Scientist: The target is a DUF86 domain-containing protein from Candidatus Uhrbacteria, possibly just one domain of it: MGNDQLYSDHIHEAIVNIKTFVAGMTYEQFMNDKKTYSAVLRELIVIGEAAKRLSEKFRQSHNTIPWHDVSGFRDKAVHDYAELNAAYIWETITRDLPLLERELGK

The starting nanobody, numbered sequentially along its chain, is: QVQLQESGGGLVQPGGSLRLSCIASGRTLFLNFMGWFRQVPGKERTFVSGIIWGSGSTYYVNSVKGRFTISRDRAKNTVYLQMNSLKPEDTAVYYCAALLPFSVDYYWGQGTQVTVSS

A model of the two together, with the target as the first chain:
């Protein structure tokens, strides 16, 4: 449990960093900003690494979170279409990270 | 984690229509993307259409634009593919696909056969 708070805090910090990086951006601006896109991907990898370090007990107590997928993130392209990959990442950071943050707070 | 079940495939004449459905179940709170791929024997699965779950933004491969329409019902965790003006070239096994946040691999259904022949 002690280490779980540390890694949960790391996830929260990475979410805050992503929010800061994309503040005030539209989707179009995001998909055309390589530096911001790369910074967001790095923070998503940080979230995945922190999630791997959470105890099984912690993950079971937060079982609405898809831990397998969260902990497995890499900067690998998921779709053949670059536009769709950017849209997927944008949906992840604008909708799914807030959901993750709320579920972690329970 | 997520299970997908397709329905709606079948045999239809050229120019006809079919509507495919796919229901997602399991850990769907974080569902991010659903879509359709198709596969002809001896070839790789290829993208047909997809929808970003939260925003509702839709995507189509060029060969189906204007003929196919993807839609979703978020309350039922269901995606639909309305296929109009079907051509023999549309004959394939159609697979439902889903992604959760951070996923690098799709979740897949079992597939549903669509056959367009005279």
């Amino acid at each position: 449990m002690g280490n779980d708070q540390l890694y949960s805090d790391h996830i929260h910090e990475a979410i805050v960093n992503i929010k800061t990086f994309v503040a005030g951006m539209t989707y179009e601006q995001f998909m055309n900003d390589k530096k911001t896109y790369s910074a967001v991907l790095r923070e998503l990898i940080v979230i995945g690494e922190a999630a791997k370090r959470l105890s099984e007990k912690f993950r079971q107590s937060h079982n609405t979170i898809p831990w397998h997928d969260v902990s497995g993130f890499r900067d690998k392209a998921v779709h053949d279409y670059a536009e769709l990959n950017a849209a997927y990442i944008w949906e992840t950071i604008t909708r799914d990270l807030p959901l993750l943050e709320r579920e972690l707070g329970k | 984690q997520v299970q997908l079940q397709e329905s709606g495939g079948g045999l239809v004449q050229p120019g006809g229509s079919l509507r495919l459905s796919c229901i997602a179940s399991g850990r769907t709170l974080f569902l991010n993307f659903m879509g359709w791929f198709r596969q002809v024997p001896g070839k790789e699965r290829t993208f047909v259409s997809g929808i970003i779950w939260g925003s509702g933004s839709t995507y189509y491969v060029n060969s189906v634009k204007g003929r196919f329409t993807i839609s979703r019902d978020r309350a039922k965790n269901t995606v639909y593919l309305q296929m109009n003006s079907l051509k023999p070239e549309d004959t394939a096994v159609y697979y439902c696909a889903a992604l959760l946040p951070f996923s690098v691999d799709y979740y897949w259904g079992q597939g549903t056969q669509v056959t367009v022949s005279s």

Colleague: All structures and binding effects here come from computer predictions, not measurements.

Scientist: With tyrosine in place of the binder's Phe30, tryptophan in place of Phe102 and proline in place of Val104, is it predicted to become less sticky?

Colleague: Yes, less sticky, with no reliable pose. Originally, Phe30 lies against the target's Ile65, Pro66, Leu99 and Leu100, Phe102 fills a hydrophobic pocket, and Val104 only grazes the surface. Any of the changes could be responsible. The starting design remains our reference until something beats it.

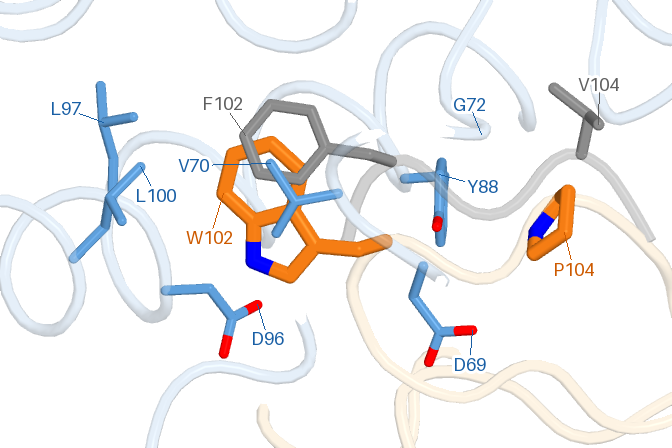
Tryptophan in place of Phe102 and proline in place of Val104 near target Val70, Gly72 and Tyr88, with old side chains gray, new ones orange and target residues blue. Throughout, dashed lines are the polar contacts of just the one model drawn; some don't hold up in repeat predictions, and the text doesn't count them.

Scientist: Is predicted binding lost with lysine in place of Asn32?

Colleague: Yes, it declines sharply. Asn32, in CDR1, hydrogen-bonds to the target's Thr92 and Asp96. Lysine could in principle pair with that aspartate, but no dependable pose emerges, suggesting the site suits a short amide better.

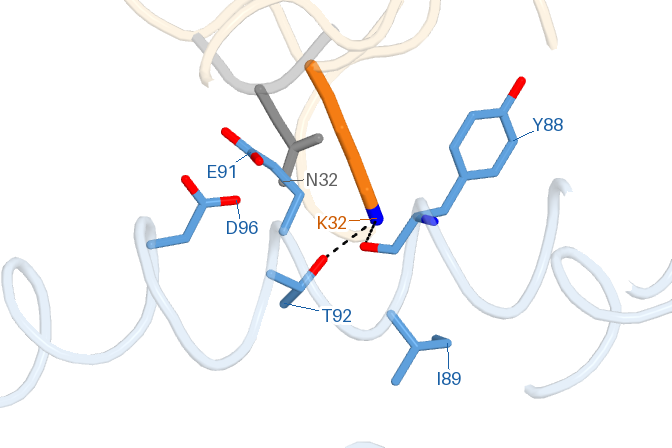
Lysine in place of Asn32, near target Glu91, Thr92 and Asp96.

Scientist: Is modelled binding preserved, improved or reduced with isoleucine in place of Ser103?

Colleague: Greatly reduced, and the binder's placement is uncertain. Ser103, in CDR3, hydrogen-bonds to the target's Asp69 and, through its backbone, to Tyr88. Isoleucine has no hydroxyl to offer and probably crowds the spot.

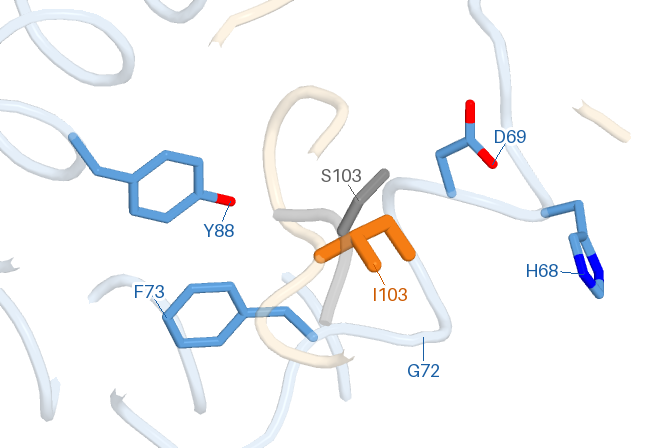
Isoleucine in place of Ser103, near target Asp69 and Tyr88.

Scientist: Does the predicted grip weaken with tyrosine in place of Phe30, lysine in place of Asn32 and proline in place of Val104?

Colleague: Yes, severely, with no clear pose. Lysine alone causes a large drop, so losing Asn32's hydrogen bonds may be explanation enough.

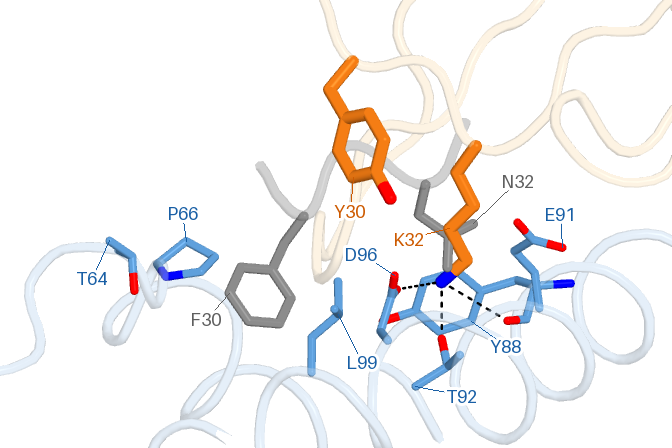
Lysine in place of Asn32 and tyrosine in place of Phe30, near target Pro66, Thr92 and Asp96.

Scientist: Is computed binding lost with aspartate in place of Phe33?

Colleague: Yes, it falls steeply. This CDR1 ring rests on the target's His79 and Leu84. The new pose is unresolved, but a small charged group is presumably poor cover for that patch.

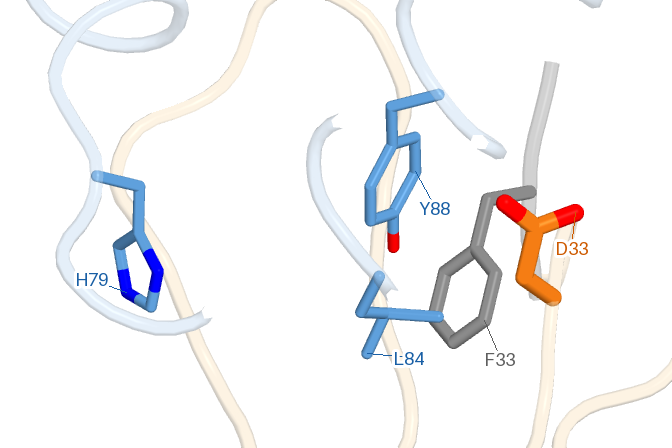
Aspartate in place of Phe33, near target His79 and Leu84.

Scientist: How does predicted binding fare with tyrosine in place of Trp53, isoleucine in place of Ser55 and leucine in place of Phe102?

Colleague: It is much reduced, without a trustworthy pose. The two CDR2 residues only skim the target around Glu91, whereas Phe102 reaches the target's Leu44, Ile47, Val70, Phe73 and Leu97. That makes the missing ring my suspect, though it isn't isolated here.

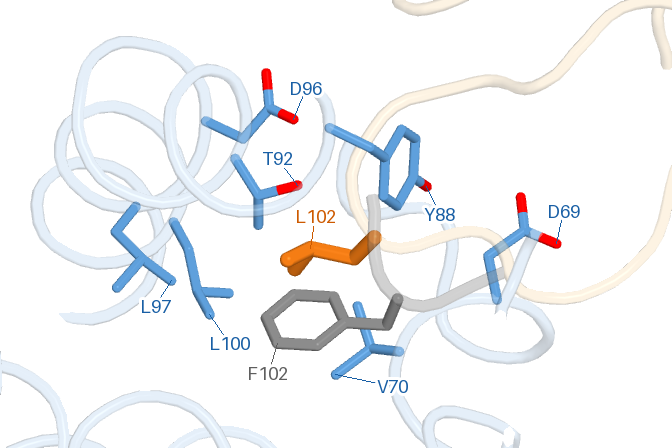
Leucine in place of Phe102, near target Val70, Tyr88 and Leu97.

Scientist: With glycine in place of Pro101, tryptophan in place of Phe102 and threonine in place of Ser103, is the modelled binder less sticky?

Colleague: Yes, less sticky. These CDR3 neighbours normally touch the target's Asp96, the hydrophobic pocket and Asp69, respectively. With no convincing pose, I can't divide the blame.

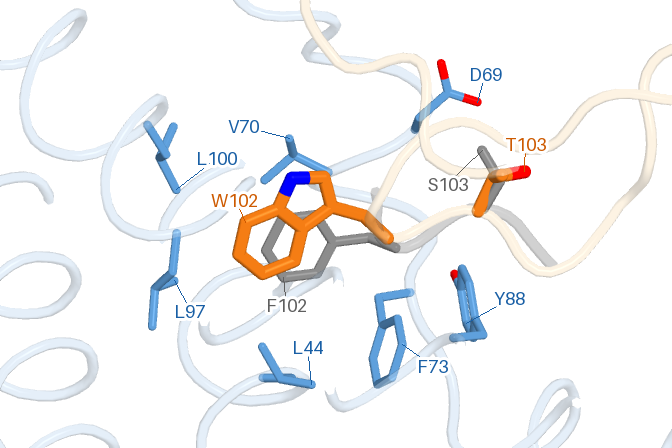
Tryptophan in place of Phe102 and threonine in place of Ser103, near target Leu44, Asp69 and Phe73.

Scientist: Is predicted binding lost with only tyrosine in place of Phe30?

Colleague: Yes, it declines, and the pose is doubtful. Tyrosine adds just a hydroxyl, which may be unwelcome at the ring's tip among the target's Ile65, Leu99 and Leu100.

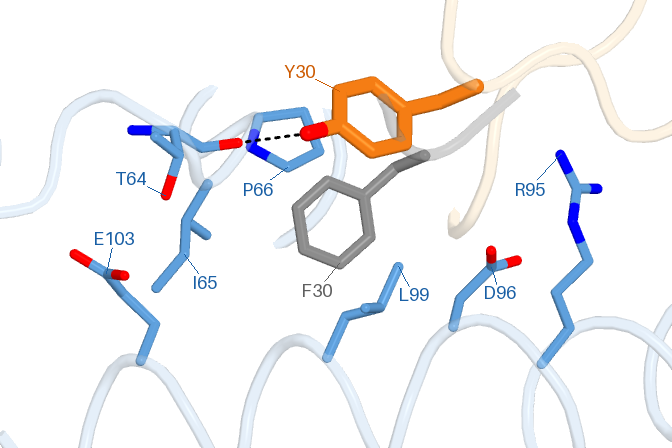
Tyrosine in place of Phe30, near target Ile65, Pro66 and Leu99.

Scientist: Is computed binding preserved, improved or reduced with isoleucine in place of Phe102?

Colleague: Heavily reduced, with no settled pose. Isoleucine is hydrophobic too, so the pocket seems to need the reach and flat shape of phenylalanine.

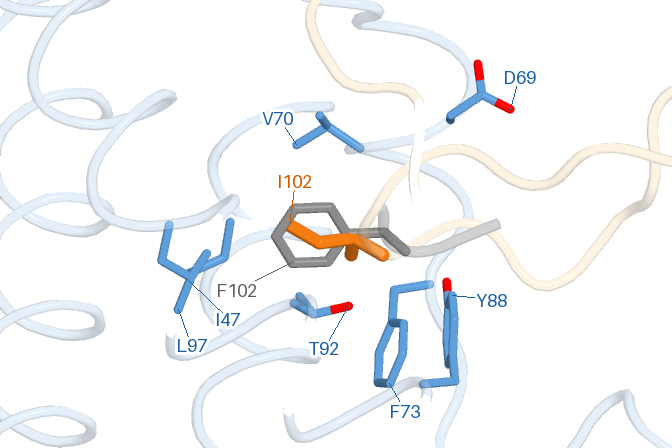
Isoleucine in place of Phe102, near target Ile47, Val70, Phe73 and Leu97.

Scientist: With lysine in place of Arg27, is the binder expected to be less sticky?

Colleague: No, it is predicted to be much stickier, and this candidate becomes the reference. Arg27, in CDR1, hydrogen-bonds to the backbone of the target's Asn63, while lysine reaches that of Ile65 too. The extra bond may help, though it seems a small difference for such a gain.

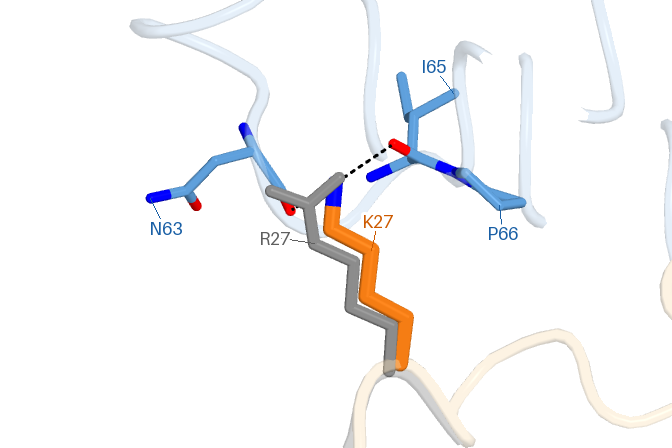
Lysine in place of Arg27, near target Asn63 and Ile65.

Scientist: Is modelled binding lost with arginine in place of Lys27, tryptophan in place of Phe30 and glycine in place of Pro101?

Colleague: No, it's gained, and all three carry forward into the new reference. Arg27 now bonds to the target's backbone at Asn63 and Thr64 and leans on Pro66. Trp30 keeps the hydrophobic contacts, gives up target Glu103 and adds a hydrogen bond to the Thr64 backbone, something phenylalanine's ring cannot donate. Gly101 has little contact, and Phe102 takes over against target Asp96. The changes share the credit.

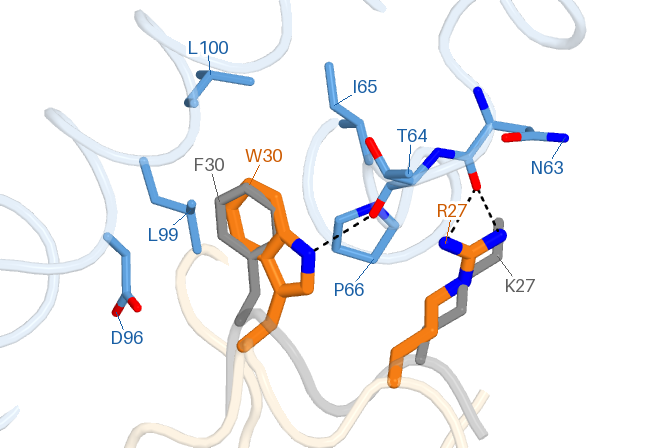
Tryptophan in place of Phe30 and arginine in place of Lys27, near target Asn63, Thr64 and Pro66.

Scientist: What happens to predicted binding with tyrosine in place of Arg27, histidine in place of Gly54 and phenylalanine in place of Gly101?

Colleague: It drops a long way. Tyr27 loses the bond to target Thr64, while His54 adds contact with target Glu91 and Arg95. Phe101 meets the target's Val70, Leu97 and Leu100, and Phe102 loses its backbone bond to Tyr88. The two rings may be competing for one pocket.

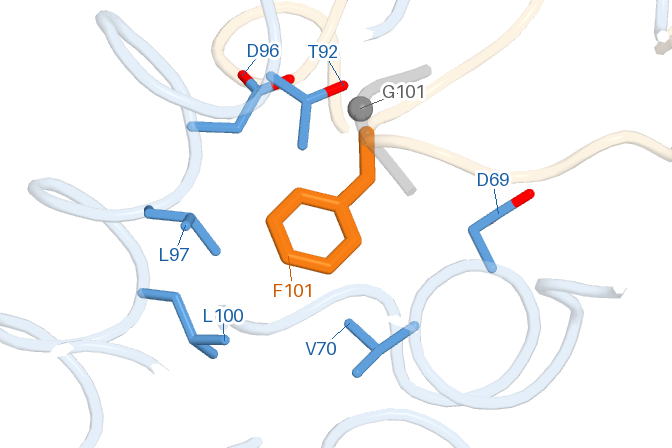
Phenylalanine in place of Gly101, near target Val70, Asp96 and Leu97.

Scientist: With isoleucine in place of the binder's Leu99, valine in place of its Leu100 and glutamate in place of Ser103, is it predicted to be less sticky?

Colleague: Yes, far less, and no pose is reliable. The leucines normally cover the target's Val78, Tyr88, Pro66 and Asp69. Glutamate would bring a negative charge beside Asp69, a plausible but unproven culprit.

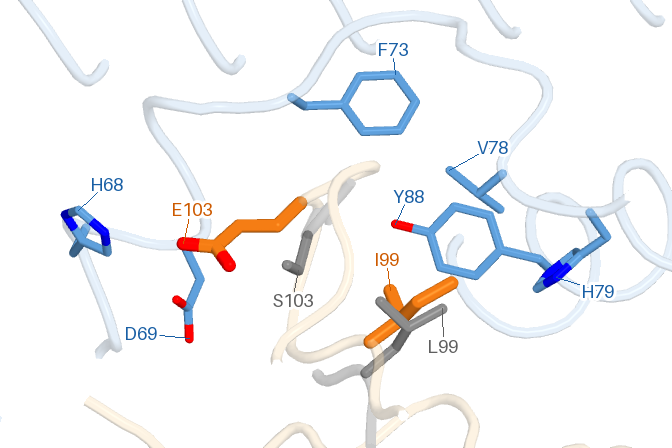
Glutamate in place of Ser103 and isoleucine in place of binder Leu99, near target Asp69, Val78 and Tyr88.

Scientist: Is computed binding lost with tyrosine in place of the binder's Leu100?

Colleague: Yes, it declines. Tyrosine gains a backbone hydrogen bond to target Tyr88 but gives up leucine's fit against Pro66 and Asp69. Binder Val104 also loses target Arg74, so the larger ring may shift the loop.

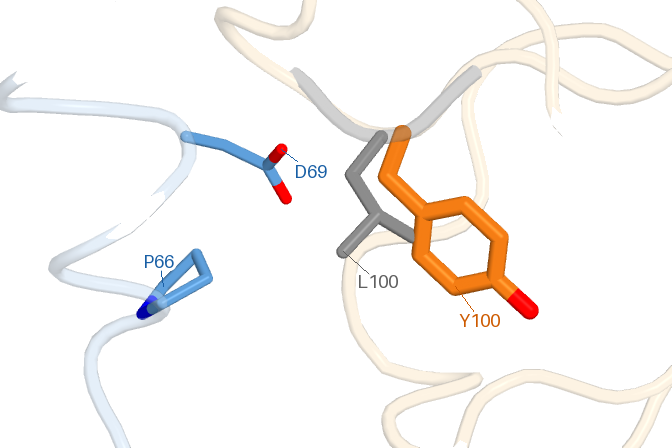
Tyrosine in place of binder Leu100, near target Pro66 and Asp69.

Scientist: Is predicted binding preserved, improved or reduced with methionine in place of Ile52?

Colleague: Roughly preserved, so the reference stays. This CDR2 position still touches the target's Ala87 and Glu91 and trades Leu84 for Tyr88. Binder Ser55 gains hydrogen bonds to Glu91 while other contacts slip, and the exchanges apparently cancel.

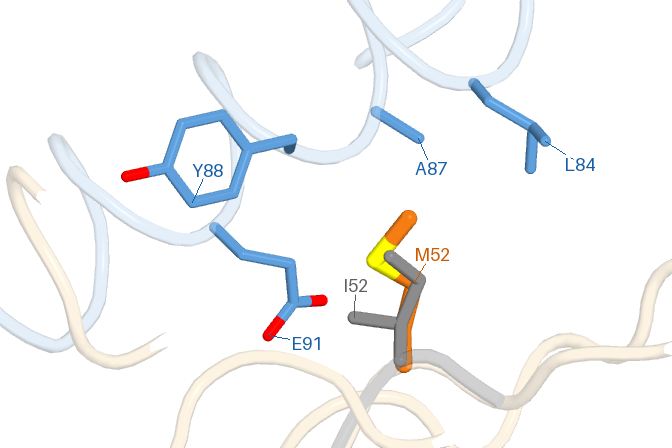
Methionine in place of Ile52, near target Leu84, Ala87, Tyr88 and Glu91.

Scientist: Does serine in place of Gly54 make the modelled binder less sticky?

Colleague: Yes, less sticky. Glycine's backbone hydrogen-bonds to the target's Glu91, while serine loses that bond and hardly makes contact. Histidine keeps the bond in an earlier candidate, so simple crowding doesn't explain it.

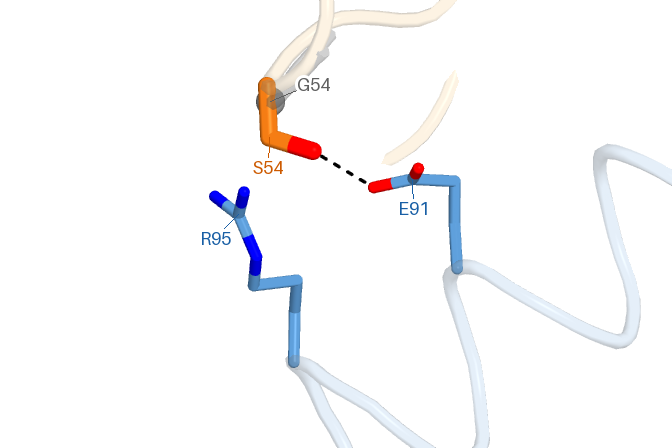
Serine in place of Gly54, near target Glu91 and Arg95.

Scientist: Is predicted binding lost with aspartate in place of Ser55, valine in place of the binder's Leu99 and tryptophan in place of Phe102?

Colleague: Yes, it declines substantially. Asp55 puts a negative charge near the target's Glu91, while Val99 keeps leucine's partners. Trp102 occupies the pocket, but Ser103 loses its bond to target Asp69. Repulsion and a displaced loop could both contribute.

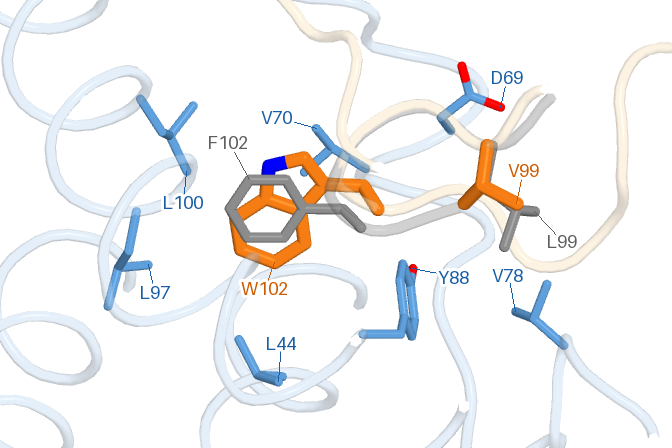
Tryptophan in place of Phe102 and valine in place of binder Leu99, near target Leu44, Asp69 and Val78.

Scientist: Is computed binding preserved, improved or reduced with glutamine in place of Asn32, serine in place of Phe33 and methionine in place of Tyr107?

Colleague: Strongly reduced. Gln32 keeps the bonds to target Thr92 and Asp96, but Ser33 trades the target's His79 and Leu84 for Tyr88. Met107, in CDR3, loses tyrosine's bond to target Asp69 and finds no stable partner. Losing both rings probably matters.

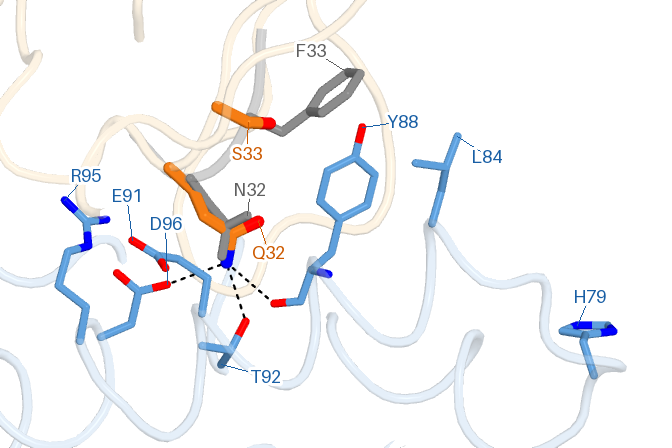
Glutamine in place of Asn32 and serine in place of Phe33, near target His79, Leu84, Thr92 and Asp96.

Scientist: With glutamine in place of Asn32, phenylalanine in place of the binder's Leu99 and arginine in place of Tyr107, is it predicted to be less sticky?

Colleague: Yes, much less. Gln32 again keeps its bonds, Phe99 still meets target Val78 and Tyr88, and Arg107 forms a salt bridge with target Asp69. Yet Arg27 loses the target's Thr64 and Pro66, and Phe33 loses His79. Larger residues may unsettle the fit, but the contacts don't single out a cause.

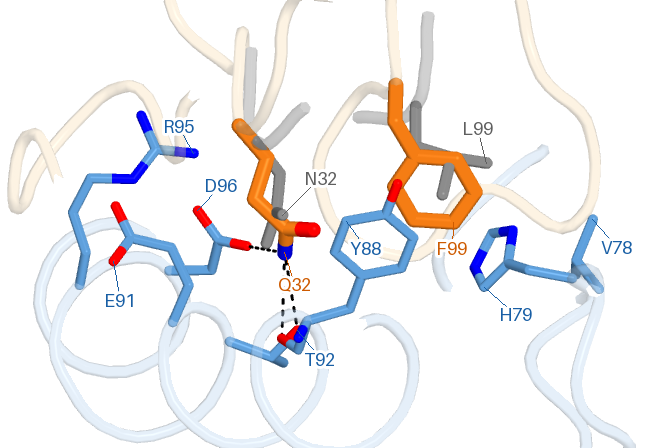
Glutamine in place of Asn32 and phenylalanine in place of binder Leu99, near target Val78, Tyr88 and Asp96.

Scientist: Which design is best overall?

Colleague: The one with tryptophan in place of Phe30 and glycine in place of Pro101. It has a confidently modelled interface and is predicted to bind far better than the start: QVQLQESGGGLVQPGGSLRLSCIASGRTLWLNFMGWFRQVPGKERTFVSGIIWGSGSTYYVNSVKGRFTISRDRAKNTVYLQMNSLKPEDTAVYYCAALLGFSVDYYWGQGTQVTVSS

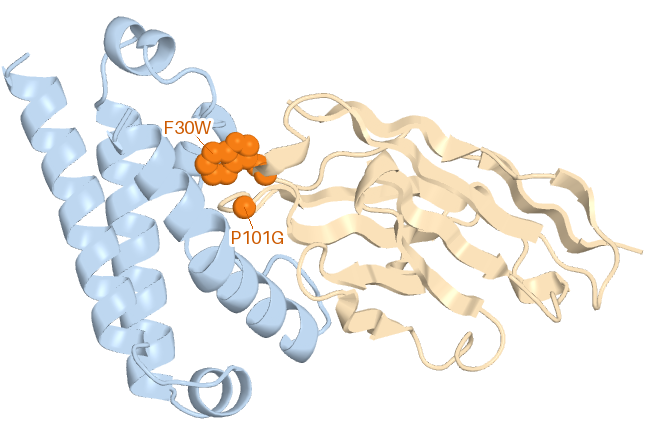
The final complex, with the target pale blue, the binder pale orange and side chains differing from the start as orange spheres.

Scientist: What does this target want from a binder?

Colleague: The predictions favor two aromatic anchors: Phe102 in the pocket around the target's Leu44, Val70 and Leu97, and Trp30 over the target's Ile65, Pro66, Leu99 and Leu100, paired with glycine at binder position 101. Binder Phe33 and Leu100 supply further packing, and position 52 accepts isoleucine or methionine.

They also favor neutral hydrogen-bonding groups facing the target's acids: Asn32 at Asp96, Ser103 and Tyr107 at Asp69, and the Gly54 backbone at Glu91. Lysine or arginine at binder position 27 can grip the backbone around target Asn63.

In the binder, they argue against aliphatic residues at 102, tyrosine at 30 or 100, lysine at 32, aspartate at 33, serine at 54 and isoleucine at 103. More tentatively, since these appear only in combinations, avoid tryptophan at 102, a ring at 101 and negative charges facing the target's Asp69 or Glu91.